Q: Which surface of the target does the binder cover?

A: A mostly helical face of an MIT domain-containing protein from Saprolegniaceae, where hydrophobic side chains lie among charged ones, plus neighbouring loops. All structures and outcomes here come from prediction, so effects on binding are presumably fair guesses rather than measurements.

Q: These are the sequences.

Target: MNYGEAMTLVETAVAAEERGQYERAAQEYFMAASALQSAVQSESSPKIQQLLVVKAQQVEQWATNLFAWLAEGQPGAPPLRM

Starting minibinder, which receives the mutations: MSEEEKKFKKELEKLESIAAKAWDAFLEEGKDNSEVKKVIILILKDLIKGAEKLLELVKEYTGDENLIRNIERLIKQLKLQLKVIESR

Folding the sequences together gives this model.
Amino acid sequence: MNYGEAMTLVETAVAAEERGQYERAAQEYFMAASALQSAVQSESSPKIQQLLVVKAQQVEQWATNLFAWLAEGQPGAPPLRM
Amino acid sequence: MSEEEKKFKKELEKLESIAAKAWDAFLEEGKDNSEVKKVIILILKDLIKGAEKLLELVKEYTGDENLIRNIERLIKQLKLQLKVIESR
């Protein structure tokens, strides 16, 4: 899976989150992060690989934050994607 | 500075760092490699979306005018860089 395909999965997860489907979004962010890690291996440029790893880590953090918020019973507003 | 402002400023610094690395990759590799250039274009488009989202959050939660101006400057820079890359 290449970077463009992996980013489509990220966009799908974002759409689910914006619809309030938080458990679905958290699972889809995790899948998108895995797809981004796979896309790292399909890139030949080390500079691009490094940028994709950073993005994969960001998306994984979004998944982790949503899962933690869900496990705590959804206290307050959902976590911001930062 | 509030804790929210610290988090927003840290996120801006991350976006600026990624933007600098993407532009460096274009100058070193993307000029002569159309596949690398295509990926850099996608990275810049994602950065613009991320910066625009950060701008919305900063306006909503803090209204820090200096931070707003810095984010707006980054968005303008990214859009100009993207235009240059796409013209080649």

The first mutant is E29S. What does binder E29 do?

A: It hydrogen-bonds to target S45. The mutant ranks worse, and its placement on the target is uncertain. Serine may be too short to keep the bond.

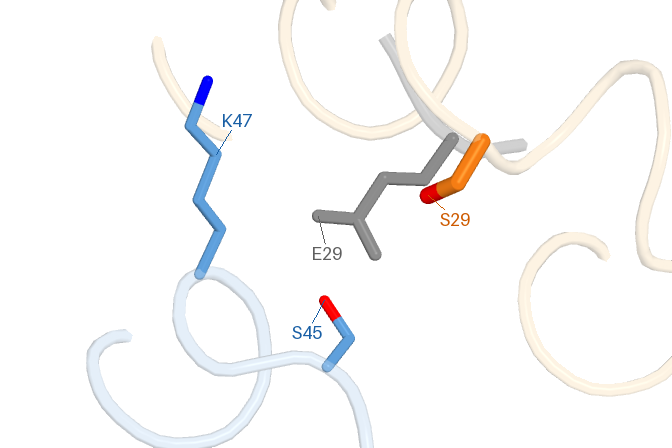
E29S near target S45 and K47, with the old side chain gray, the new one orange and target residues blue. These views use one predicted model apiece and draw its polar contacts as dashes; a bond that most other predictions lack is treated as absent in the text.

Q: What about I18T, in the first helix?

A: I18 rests against target V54. The ranking hardly moves. Threonine only grazes target L51, so the V54 contact seems dispensable.

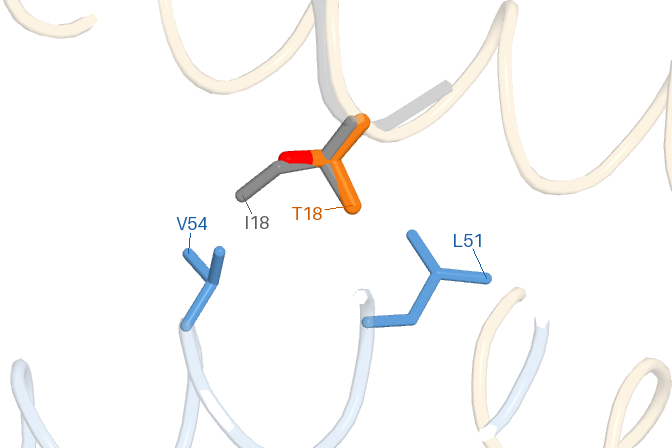
I18T with target L51 and V54.

Q: And E11T?

A: Binder E11 lies against target M82. This mutant ranks about the same. Threonine just brushes M82, suggesting that little depends on a close fit here.

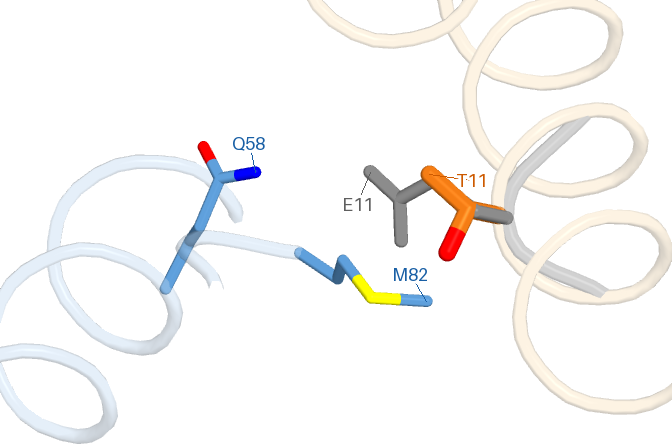
E11T with target Q58 and M82.

Q: How do A25M and I43E fare together?

A: A25 touches target K47, and I43, in the second helix, meets target Y3 and L51. The pair ranks far worse, with no reliable pose. Burying a charge among hydrophobic residues is a plausible cause, though methionine could also crowd the interface.

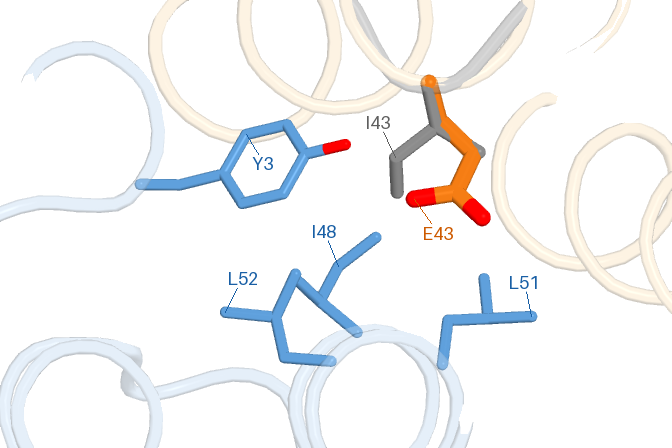
I43E laid onto the earlier design's pose, with target Y3, I48, L51 and L52.

Q: And I43V alone?

A: It trims one carbon from the side chain facing target Y3 and L51. It ranks worse, and the pose is doubtful. This patch probably needs hydrophobic bulk as well as an uncharged partner.

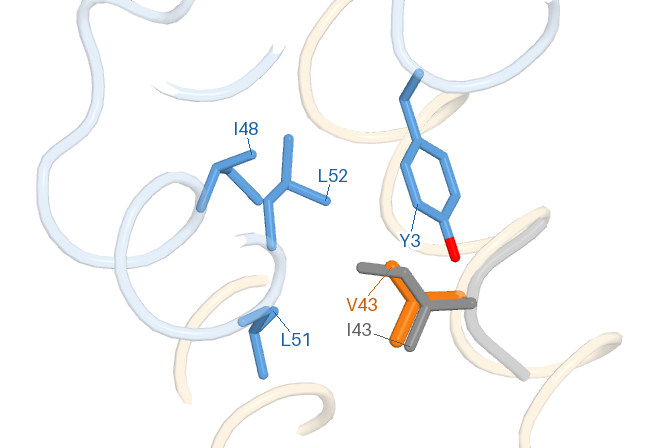
I43V with target Y3, I48, L51 and L52.

Q: What about E11K with A22S?

A: Binder E11 contacts target M82, while A22 skims target L51. The ranking is essentially unchanged. Lysine lies along M82 and hydrogen-bonds to its backbone, serine still skims L51, and binder I18 leaves target V54. Position 11 apparently tolerates either charge.

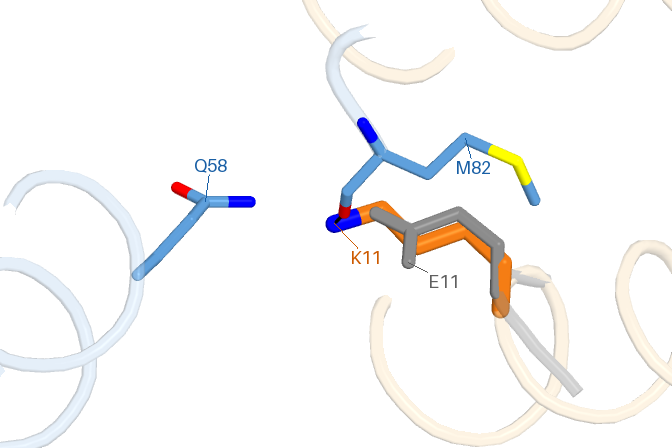
E11K with target Q58 and M82.

Q: And L42I?

A: L42 leans on target Y3. The mutant ranks level with the start. Isoleucine touches both Y3 and target M7, while binder D24 loses its salt bridge to target K47. Similar size and chemistry probably make the swap harmless.

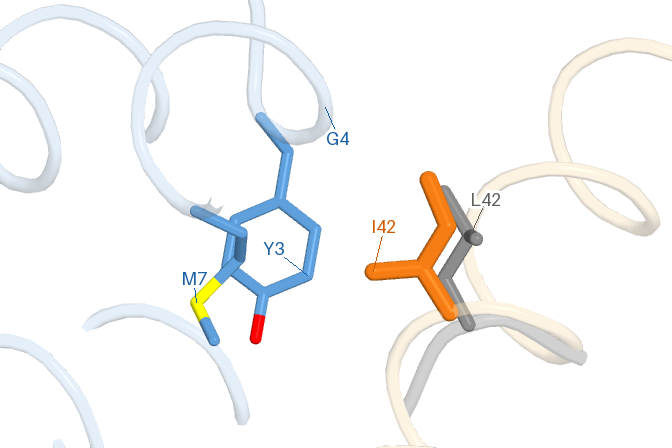
L42I with target Y3, G4 and M7.

Q: What does K53H do?

A: K53 sits near target R81, another positive charge. The mutant ranks better and becomes the best design so far. Histidine nestles against R81 and hydrogen-bonds to its backbone, and binder Y61 now meets target L80. A mostly neutral ring likely replaces repulsion with a useful contact.

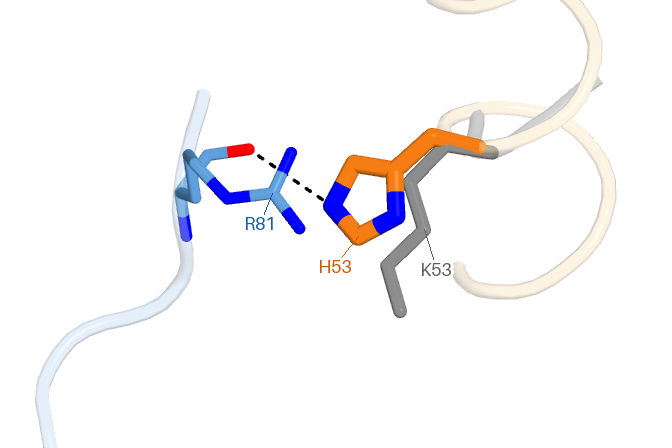
K53H with target R81.

Q: And E29S on this background?

A: E29 still bonds to target S45. Again the mutant ranks worse. Serine scarcely reaches S45, supporting the idea that length matters.

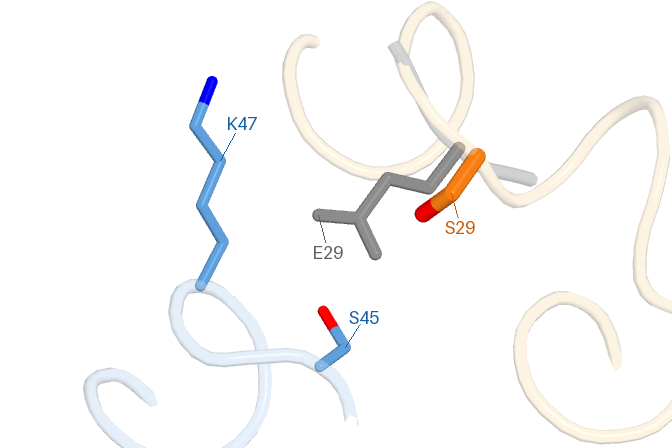
E29S in the H53 design, with target S45 and K47.

Q: What about E35H?

A: E35, in the second helix, has no lasting contact with the target. This mutant ranks far better, and H35 is carried forward. Histidine lies against target E43 and hydrogen-bonds to it, probably suiting that acidic residue as another carboxylate cannot.

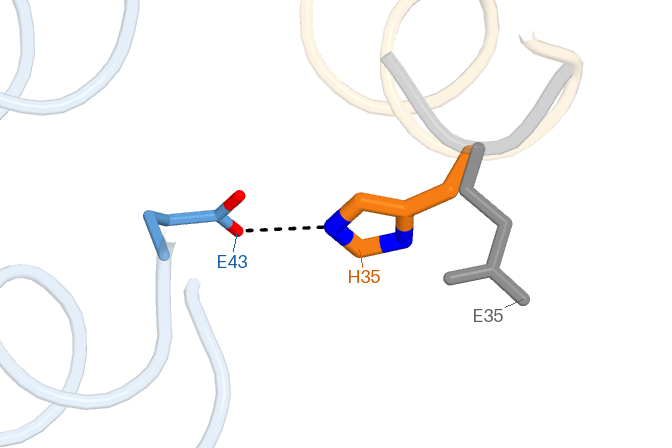
E35H with target E43.

Q: How about E4L, K7R and A25V together?

A: Binder E4 has no consistent partner, K7 grazes target M82, and A25 touches target K47. The trio ranks better, and all three stay. Leucine brushes target L80, arginine settles against M82, and valine meets K47 and target I48. Binder D24's bridge to K47 and binder I40's contact with I48 disappear. Added packing may outweigh those losses, but no single mutation can be credited.

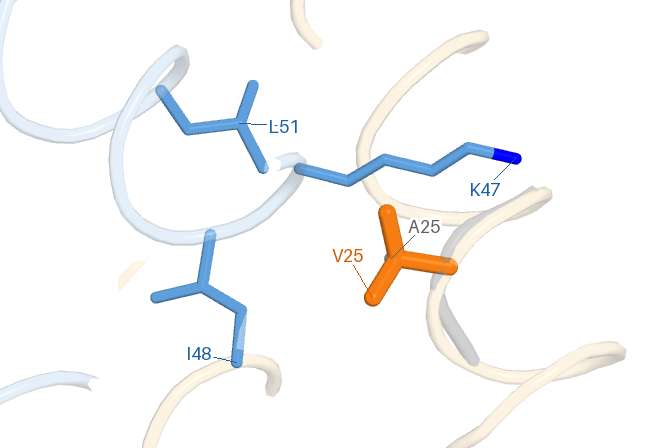
A25V with target K47, I48 and L51.

Q: And V39Q?

A: V39 sits against target I48. The mutant ranks on a par with the best design so far. Glutamine keeps I48, touches target Y3 and hydrogen-bonds to target E43. Among other shifts, binder E29 trades target S45 for a salt bridge to target K47, and binder V36 leaves I48. Gains and losses may cancel.

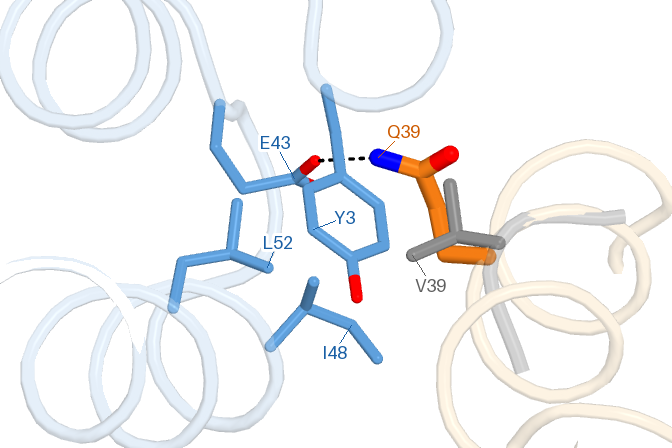
V39Q with target Y3, E43, I48 and L52.

Q: What happens with E29D and L42V?

A: These shorten the partners of target S45 and Y3, respectively. The result ranks worse. Aspartate loses the S45 bond and only grazes target K47, valine touches target Y3, G4 and M7, and binder V25 leaves target I48. Lost reach at 29 would fit the serine results, but valine may contribute.

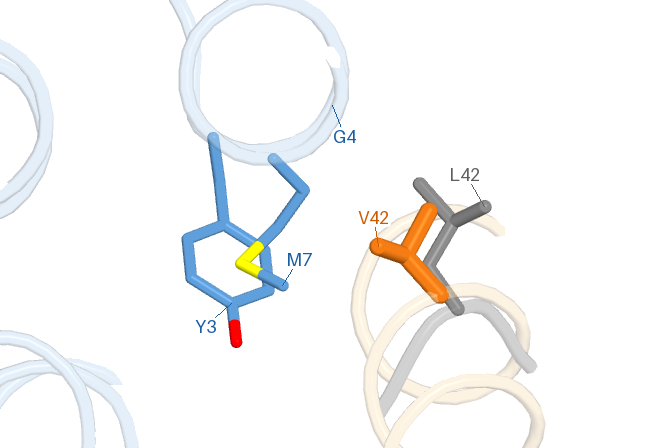
L42V with target Y3, G4 and M7.

Q: And E11F with L42F?

A: The original residues touch target M82 and Y3, respectively. This pair ranks far worse. F11 still contacts M82, and F42 meets Y3 and target G4, so the contacts don't explain the drop. Either ring might be too bulky.

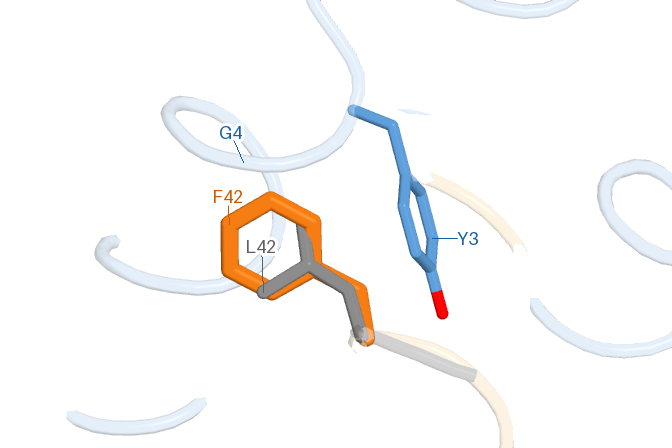
L42F with target Y3 and G4.

Q: What about D46E with L57Y?

A: D46 rests on target M7 and forms a salt bridge with target K55, while L57 touches target M82. Together they rank far worse. Glutamate keeps both partners but approaches the like charge of target E11. Tyrosine contacts target L80 and M82 and bonds to the backbone of target R81, while binder H53 loses its own bond there. Repulsion or that displacement could be responsible.

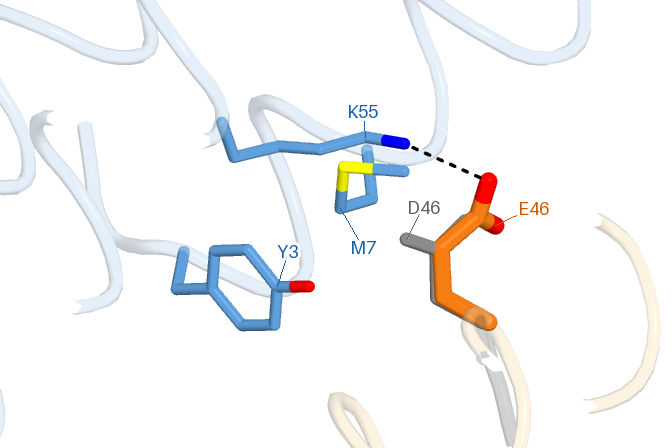
D46E with target Y3, M7 and K55.

Q: And D46W with K49R?

A: D46 pairs with target K55, and K49 with target E11. The mutant ranks far worse. Tryptophan lies against target Y3 and M7, arginine hardly reaches target E11, and binder I43 shifts from Y3 to target L52. Both salt bridges vanish, a likely cost, though the two effects cannot be separated.

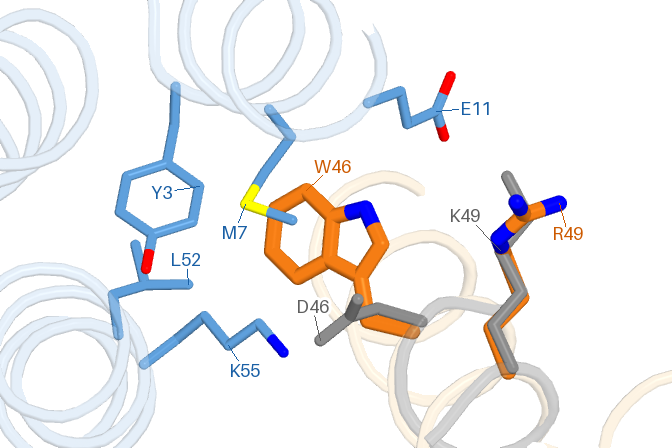
D46W and K49R with target Y3, M7, E11, L52 and K55.

Q: How do F8M and Q81E fare?

A: F8 contacts target L80 and M82, while binder Q81, in the third helix, has no stable target partner. The pair ranks better and is kept. Methionine retains only M82, and glutamate finds no steady contact, so the interface offers no clear explanation.

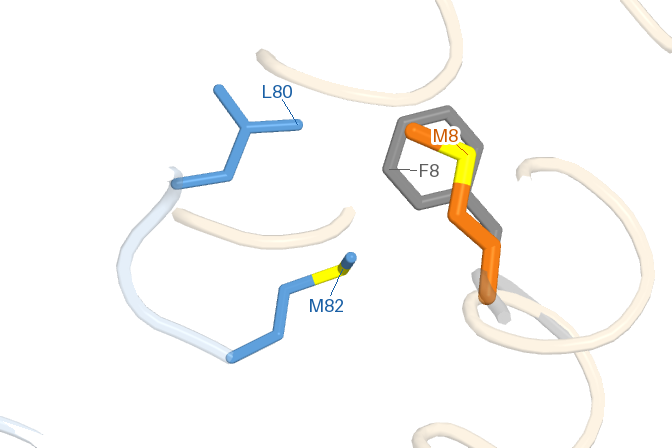
F8M with target L80 and M82.

Q: And E11N?

A: Binder E11 now hydrogen-bonds to target Q58 besides touching target M82. The ranking holds steady. Asparagine keeps M82 but drops the bond, while binder L4 and L54 settle against target L80 and M82, respectively. The Q58 bond looks optional.

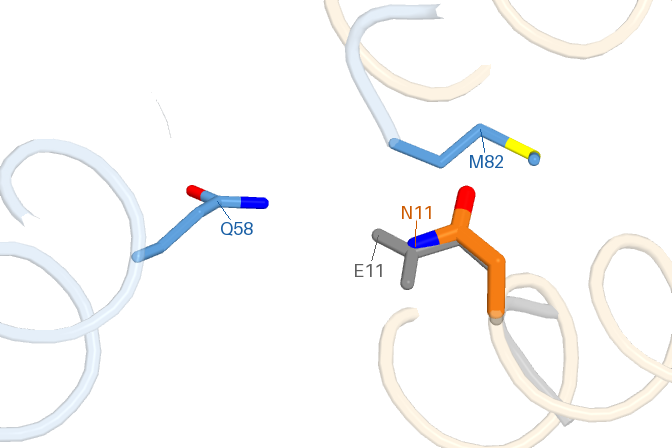
E11N with target Q58 and M82.

Q: Which design is best overall?

A: The one carrying E4L, K7R, F8M, A25V, E35H, K53H and Q81E. It ranks far better than the start, with a confidently predicted interface.

Its sequence: MSELEKRMKKELEKLESIAAKAWDVFLEEGKDNSHVKKVIILILKDLIKGAEHLLELVKEYTGDENLIRNIERLIKQLKLELKVIESR

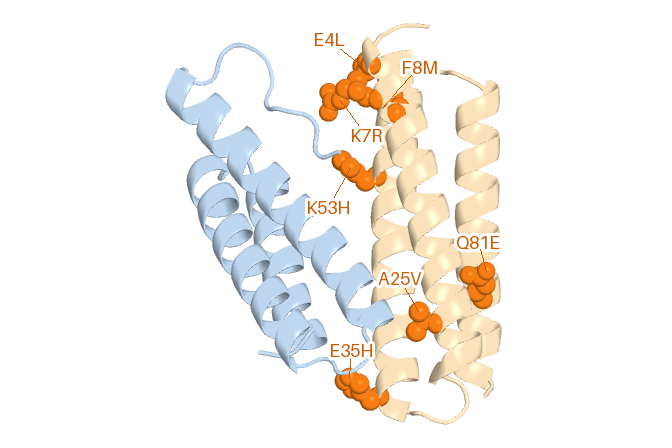
The final complex, with the target pale blue, the binder pale orange and side chains that differ from the start as orange spheres.

Q: What does this target want from a binder?

A: The predictions favor a hydrophobic centre, with isoleucine at binder position 43 against target Y3 and L51, leucine or isoleucine at 42, and valines around target I48. At the edges they favor histidine at 35 for target E43, histidine at 53 for target R81, and glutamate at 29 to reach target S45.

Less certainly, since they change only alongside other mutations, binder D46 and K49 seem worth keeping opposite target K55 and E11. Binder R7, M8, L57 and Y61 cover target L80 and M82, while binder positions 11, 18 and 39 accept polar replacements.

The predictions discourage shortening 29, shrinking or charging 43, and placing like charges beside target E43 or R81. New aromatic residues at binder positions 11, 42, 46 and 57 warrant caution, though each appears only in a double mutant.